# A helical minibinder against an apple O-methyltransferase dimerisation domain

The starting design is an 88-residue minibinder that lays three helices against a mostly helical surface of its target, a plant O-methyltransferase dimerisation domain-containing protein from apple (Malus domestica).

Target sequence: MGSTGEAQTTPTQVSDEETNLFAMQLVNAPFLPIVLKAALELDLLEIMAKAGLGTFVSPTDLASQLPTKNPDDPVMLDRMMHLLVSYSILTYSLSMLPDDNVERLYGLGPICKFLT

Starting design: QSIKERLKDFFVAAARKAFEEAVEAVGEDDDDDEDEALFEMFAFFHRLLNFDDSKLSPRERTFLKLQLVNKLLDARDDFLEALARRRR

Here is the predicted structure of the unmutated complex.
Amino acid sequence: MGSTGEAQTTPTQVSDEETNLFAMQLVNAPFLPIVLKAALELDLLEIMAKAGLGTFVSPTDLASQLPTKNPDDPVMLDRMMHLLVSYSILTYSLSMLPDDNVERLYGLGPICKFLT
Amino acid sequence: QSIKERLKDFFVAAARKAFEEAVEAVGEDDDDDEDEALFEMFAFFHRLLNFDDSKLSPRERTFLKLQLVNKLLDARDDFLEALARRRR
């Protein structure tokens, strides 16, 4: 954690901890664009937009609209969508399932009007 | 070229630039657990970045793309976990 505002600047006395944190930040940098690219190629944002502004969609509903019938699709979509929430591309709400499990429902964030 | 296609091209370029910077910055660190997870992560990232679906059906493209993204995220989780164990 430390003072990370200047993570890309490396004075000569940079510790191993600061170098390691910088490496973590660099390794994480490509994930947003590649995951967002995949979401666009899979038409995920377009599917959500057709559901309407302010509408939240389950990963299961989203999976049902894809050409595949893989039972793992909802879990894989949930992981992708949750990553996009962490970057404020999407929003989510929680829904209680009948078995006391919790499911995340996803909606478009404000930036998505420029992506659809 | 549509807005959707231009955005895909932009994200490919952004992802490639970020990937190349990450590879250069990490170098050849010698922690075996971190190196293995990092190598797998870069391999799956490279597969997604250079994904060629010209001979794939829509079903095959969707299946492989979801699998590759999921494997990339697994490798990312493994790498972050390895880093966390090291710092403890």
């Amino acid at each position: 954690m430390g003072s990370t505002g200047e993570a890309q600047t490396t004075p000569t006395q940079v510790s191993d901890e600061e170098t390691n944190l910088f490496a973590m930040q660099l390794v994480n940098a490509p994930f947003l664009p590649i995951v967002l690219k995949a979401a666009l190629e899979l038409d995920l944002l377009e599917i959500m937009a057709k559901a309407g502004l302010g509408t939240f969609v389950s990963p299961t509903d989203l999976a049902s609209q894809l050409p595949t019938k893989n039972p793992d699709d909802p879990v894989m979509l949930d992981r992708m969508m949750h990553l996009l929430v962490s970057y404020s591309i999407l929003t989510y709400s929680l829904s209680m399932l009948p078995d006391d499990n919790v499911e995340r429902l996803y909606g478009l964030g404000p930036i998505c009007k420029f992506l659809t | 070229q549509s807005i959707k296609e231009r955005l895909k091209d932009f994200f490919v370029a952004a992802a490639r630039k970020a990937f190349e910077e990450a590879v250069e910055a990490v170098g050849e660190d010698d922690d075996d657990d971190e190196d293995e997870a990092l190598f797998e992560m870069f391999a799956f990232f490279h597969r997604l970045l250079n994904f060629d679906d010209s001979k794939l059906s829509p079903r095959e493209r969707t299946f492989l793309k979801l699998q590759l993204v999921n494997k990339l995220l697994d490798a990312r989780d493994d790498f972050l976990e390895a880093l966390a164990r090291r710092r403890r």

All structures and binding outcomes here are computer predictions, with nothing measured experimentally.

Binder helix 1 runs along the target from Asp43 past Pro33 to Leu26. Helix 2 covers the target's hydrophobic Val27, Pro30, Phe31 and Ile34. Helix 3 stretches from the target loop at Pro67 to Met24, and along the way its Asp74 and Asp77 form salt bridges with target Arg79.

Each variant makes one change to the template, meaning the best design so far. Changes always refer to binder residues.

## Facing target Pro33 and Phe31

Ala14Ile, in helix 1, reduces predicted binding. The alanine only grazes target Pro33, and the isoleucine holds no lasting contact with the target. Elsewhere, binder Ala15 gains target Pro30, and binder Arg59 takes over from Leu66 against target Leu42. A side chain branched at its beta carbon may fit this helical site poorly and shift the binder's seating. The starting design remains the template.

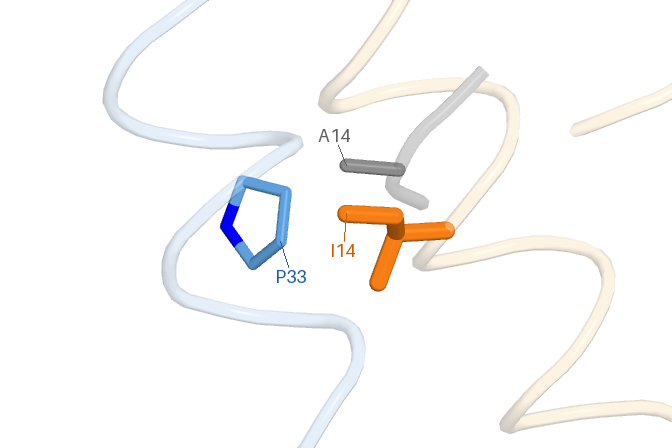
Ala14Ile beside target Pro33, with the old side chain in gray, the new one in orange and target residues in blue. These views use one predicted model apiece and draw its polar contacts as dashes; a bond that most other predictions lack is treated as absent in the text.

With Arg76Trp, in helix 3, predicted binding is reduced. Arginine lies against target Phe31 and hydrogen-bonds to Asn28. Tryptophan keeps Phe31 and reaches target Val27, but the hydrogen bond disappears and binder Phe79 loses its own contact with Val27. The bulky ring appears to displace a neighbor while giving up a polar interaction, and the change is dropped.

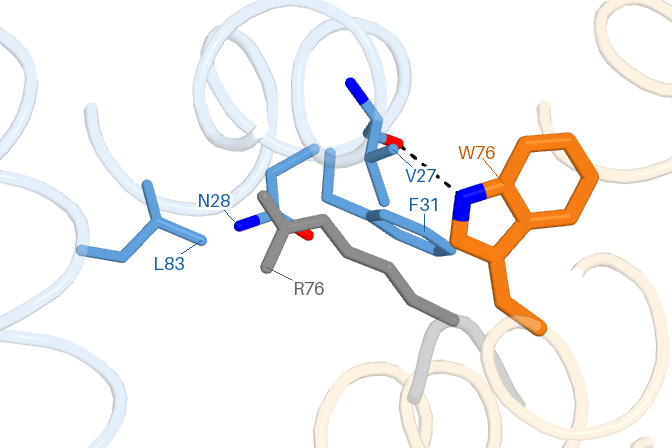
Arg76Trp with target Val27, Asn28, Phe31 and Leu83.

Ala14Gln improves predicted binding. Glutamine rests against the ring of target Pro33, which alanine scarcely reaches. Since isoleucine does worse here, added size alone is an unlikely explanation. A long, flexible side chain that favors a helix can probably reach the proline while leaving its amide in water. This variant becomes the template.

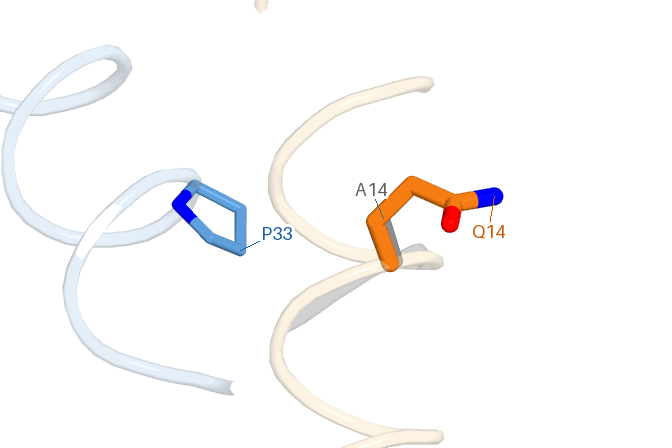
Ala14Gln next to target Pro33.

## The loop between binder helices 1 and 2

For Asp29Leu, predicted binding is improved. Neither residue has a persistent contact with the target, so direct contacts do not explain the result. Farther away, binder Phe79 gains target Met24, while binder Ala22 loses target Leu26, binder Arg59 loses target Pro67, and the salt bridge from binder Arg87 to target Glu17 disappears. Position 29 lies in a long acidic run, and removing one charge might alter how the loop and adjoining helices settle. Leu29 joins Gln14 in the template.

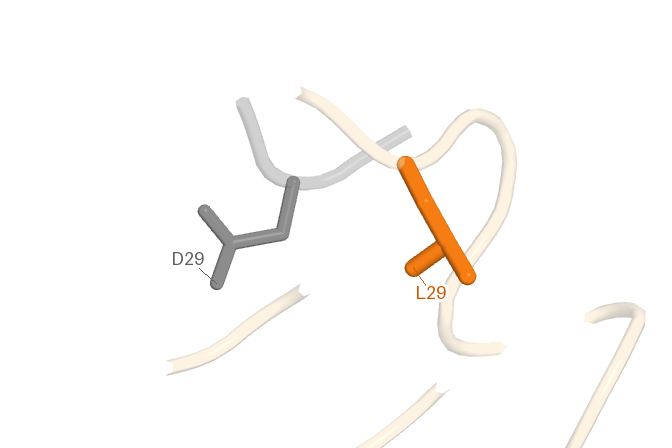
Asp29Leu, with the old binder laid onto the new pose and no target residue near enough to draw.

## Along the target helix from Pro30 to Leu42

Lys65Tyr, in helix 3, leaves predicted binding essentially unchanged. Lysine forms a salt bridge with target Glu41. Tyrosine instead hydrogen-bonds to target Lys37 and spreads over Ala38, Glu41 and Leu42. Binder Lys8 picks up a salt bridge to Glu41 and binder Lys4 meets target Leu40, but binder Asp53 now brings its negative charge close to Glu41. These gains and costs plausibly cancel, and the template keeps Lys65.

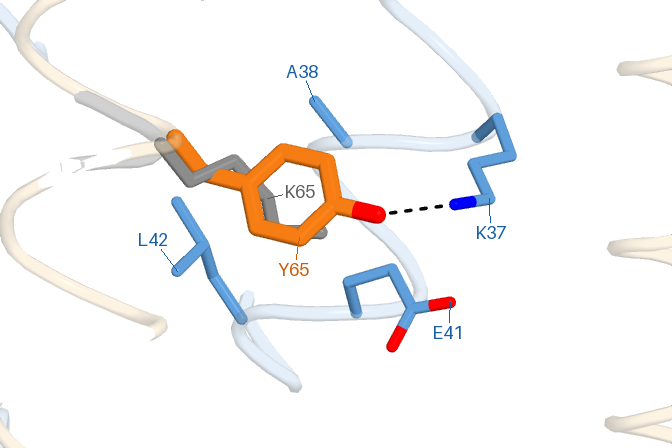
Lys65Tyr among target Lys37, Ala38, Glu41 and Leu42.

Phe19Asp, in helix 1, sharply reduces predicted binding. The phenylalanine ring sits against target Pro30, whereas aspartate finds no stable partner on the target. Losses extend along the helix: binder Lys4 gives up its salt bridge to target Asp43, and binder Lys8 and Phe11 lose target Glu41 and Lys37, respectively. Replacing a large nonpolar group with a short, charged one beside a hydrophobic patch probably unsettles helix 1 as a whole. Phe19 stays.

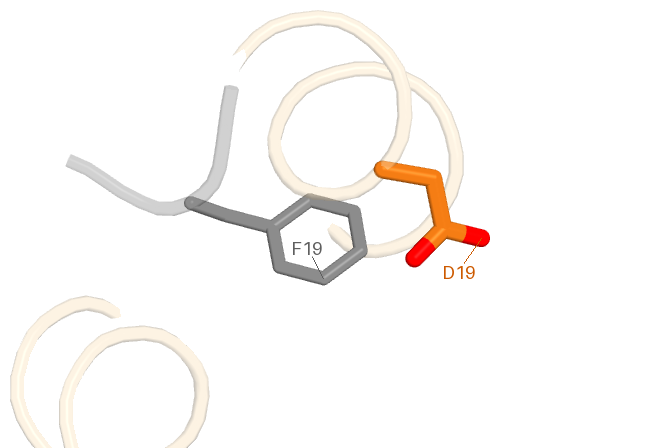
Phe19Asp, with the old binder superimposed on the new pose and no target residue close enough to show.

With Ala15Val, also in helix 1, predicted binding is greatly reduced. Valine touches the same target residues as alanine, Pro33 and Ile34, but the surroundings change. Binder Phe11, Gln14 and Leu38 lose target Leu115, Pro33 and Val27, respectively, while binder Arg87 gains target Asn20. The likely reading is that alanine already fills a tight space, and valine's extra methyl groups wedge the surfaces apart. The template retains Ala15.

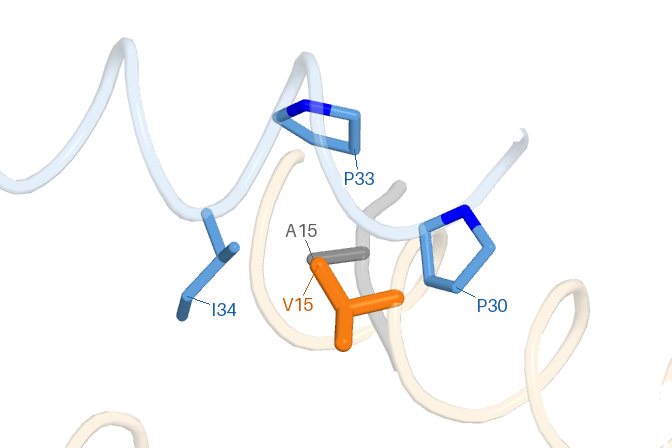
Ala15Val against target Pro30, Pro33 and Ile34.

Val12Gln, one turn earlier in the helix, gives improved predicted binding. Both side chains lie against target Lys37, and the contacts show no difference that accounts for the gain. Glutamine favors a helix more than valine does, and its polar tip may be a better neighbor for a charged lysine. Gln12 is carried forward with Gln14 and Leu29.

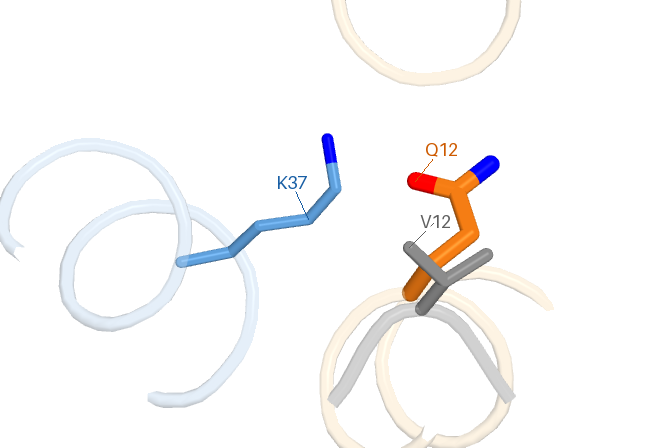
Val12Gln alongside target Lys37.

## Binder helices 2 and 3 around target Phe31

Leu80Ile, toward the end of helix 3, leaves predicted binding about the same. Although Leu80 touches target Met24 in the starting design, it has no sustained contact in the current template, and isoleucine makes none either. Exchanging similar side chains at the margin appears to matter little, and Leu80 is kept.

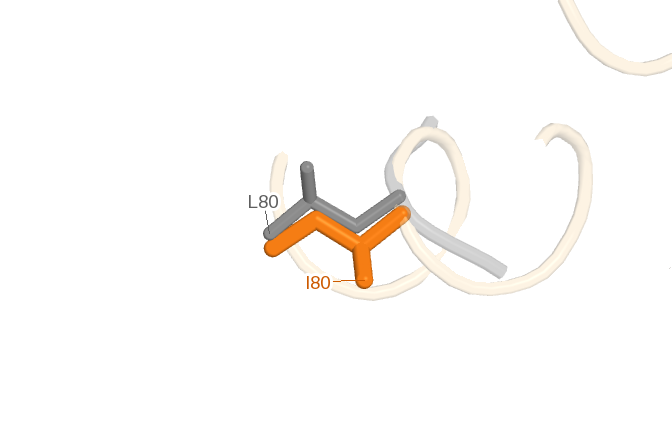
Leu80Ile, with no target residue within drawing range.

For Arg76Lys, predicted binding is effectively unchanged. In this template the arginine leans on target Phe31 without its earlier hydrogen bond to Asn28, and lysine does likewise. Binder Gln12 also gains a hydrogen bond to target Lys37. Taken with the tryptophan variant, this suggests that a slender, flexible, positively charged side chain suits the site better than a broad ring. Arg76 remains.

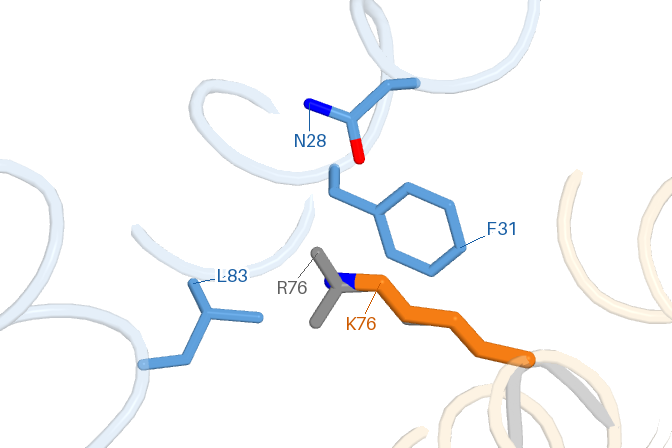
Arg76Lys with target Asn28, Phe31 and Leu83.

Phe45His, in helix 2, makes no appreciable difference to predicted binding. Histidine covers target Pro30, Phe31 and Ile34 just as phenylalanine does. A flat ring seems to supply the shape this patch needs, even when it is smaller and more polar. The template keeps Phe45.

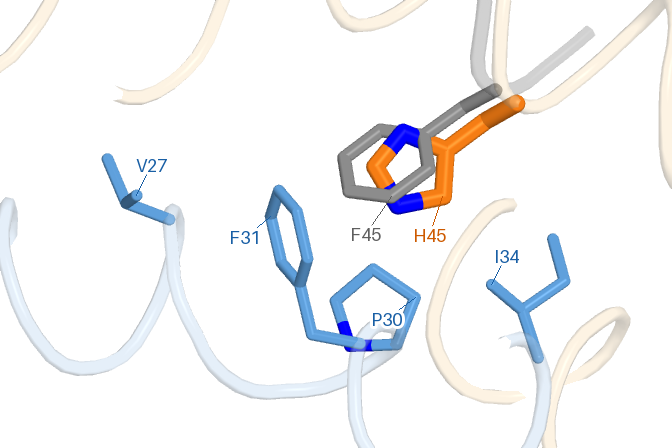
Phe45His facing target Val27, Pro30, Phe31 and Ile34.

Leu72Ile, in helix 3, results in reduced predicted binding. Either isomer touches target Phe31. The variant even adds contacts, from binder Met41 and Phe79 to target Val27 and from binder Phe63 to target Asn70, so the contacts leave the decline unexplained. Moving the branch closer to the backbone may strain the helix or worsen the fit against the ring. Leu72 stays.

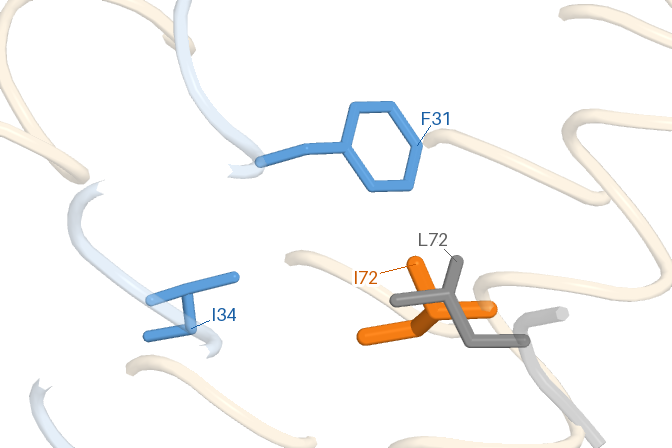
Leu72Ile near target Phe31 and Ile34.

## The target loop at Leu66 to Thr68

With Thr62Val, early in helix 3, predicted binding holds roughly level. Valine has nearly the shape of threonine and meets the same target residues, Leu42, Leu66, Pro67 and Thr68. Binder Phe63 gains target Asn70 and binder Leu66 gains target Asp73, without evident benefit. The threonine hydroxyl appears dispensable, but Thr62 remains in the template.

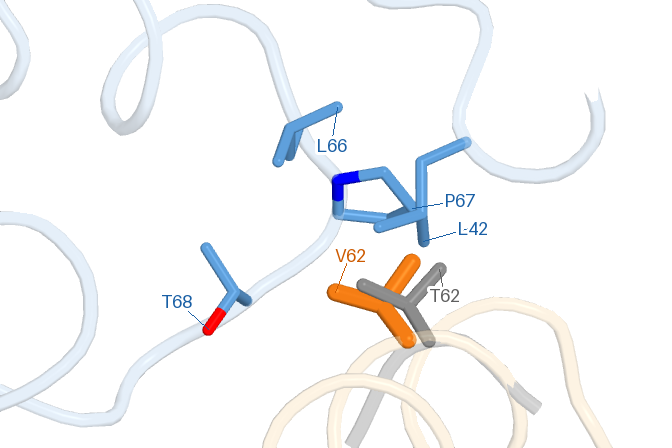
Thr62Val surrounded by target Leu42, Leu66, Pro67 and Thr68.

## Near target Leu40 and Leu115

Leu7Met, in helix 1, leaves predicted binding practically unchanged. Methionine preserves leucine's nonpolar contact with target Leu115. Binder Gln12 gains a hydrogen bond to target Lys37, while binder Lys4 loses one to the backbone of target Leu40, which may amount to an even trade. The change is not kept.

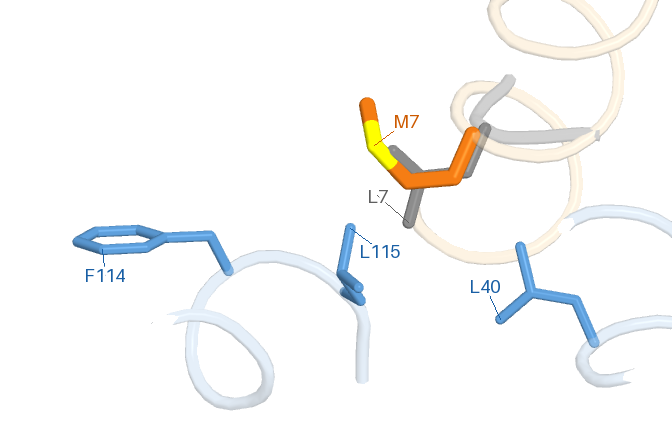
Leu7Met with target Leu40, Phe114 and Leu115.

For Leu7Asn, predicted binding is again about the same. Asparagine still touches target Leu115 and adds a hydrogen bond to its backbone, while binder Lys4 again loses its bond to the backbone of target Leu40. Tolerance of leucine, methionine and asparagine suggests a partly exposed site where either nonpolar or polar contact serves. Leu7 is retained.

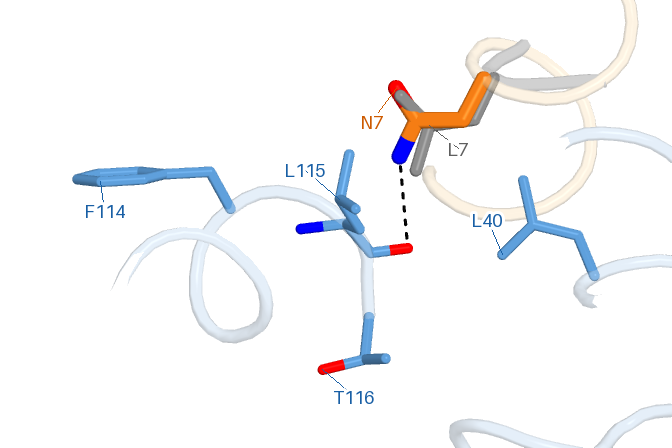
Leu7Asn with target Leu40, Phe114, Leu115 and Thr116.

Phe11Tyr has little effect on predicted binding. Both rings lie across target Pro33, Leu36 and Leu40, and tyrosine exchanges target Leu115 for Lys37. The shared aromatic ring probably does most of the work, with the hydroxyl accommodated to no clear advantage. The template keeps Phe11.

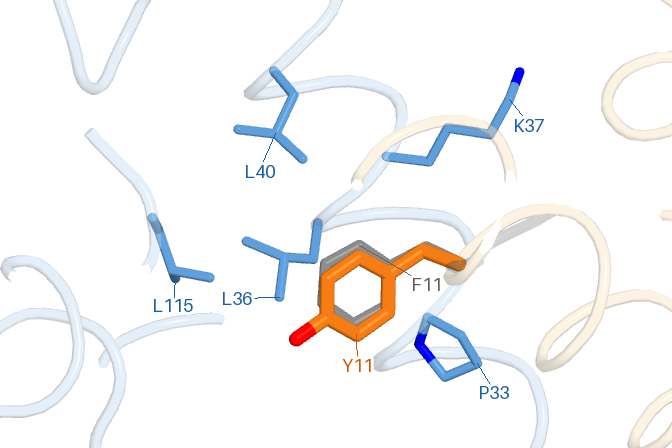
Phe11Tyr against target Pro33, Leu36, Lys37, Leu40 and Leu115.

## The whole interface

The best design overall carries Val12Gln, Ala14Gln and Asp29Leu. Its predicted binding is greatly improved over the starting design, and its interface is modelled with confidence.

Final design: QSIKERLKDFFQAQARKAFEEAVEAVGELDDDDEDEALFEMFAFFHRLLNFDDSKLSPRERTFLKLQLVNKLLDARDDFLEALARRRR

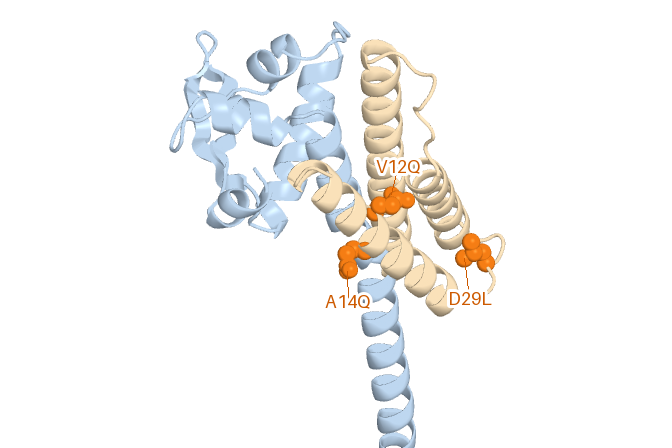
The whole final complex, with the target in pale blue, the binder in pale orange and the side chains from Val12Gln, Ala14Gln and Asp29Leu as orange spheres.

The predictions favor a binder that fits closely over the target's hydrophobic stretch of Pro30, Phe31, Pro33 and Ile34. On the binder, this means a small alanine at 15, a large nonpolar side chain at 19, leucine rather than isoleucine at 72, and rings at 11 and 45, where tyrosine and histidine, respectively, are tolerated. Beside this core, they favor glutamine at 12 and 14, facing target Lys37 and Pro33, and arginine or lysine at 76. Leucine is preferred to aspartate at loop position 29, apparently for indirect reasons.

Binder positions 7, 62, 65 and 80 accept the alternatives tried. The final model also pairs binder Lys4 with target Asp43 and Glu46, and binder Asn70, Asp74 and Asp77 with target Arg79, although no variant tests these positions directly.

The predictions argue against beta-branched replacements at binder positions 14, 15 and 72, tryptophan at 76, and aspartate at 19. The largest predicted losses come from enlarging Ala15 and from replacing the Phe19 ring with a charge, so those two residues are the first to preserve.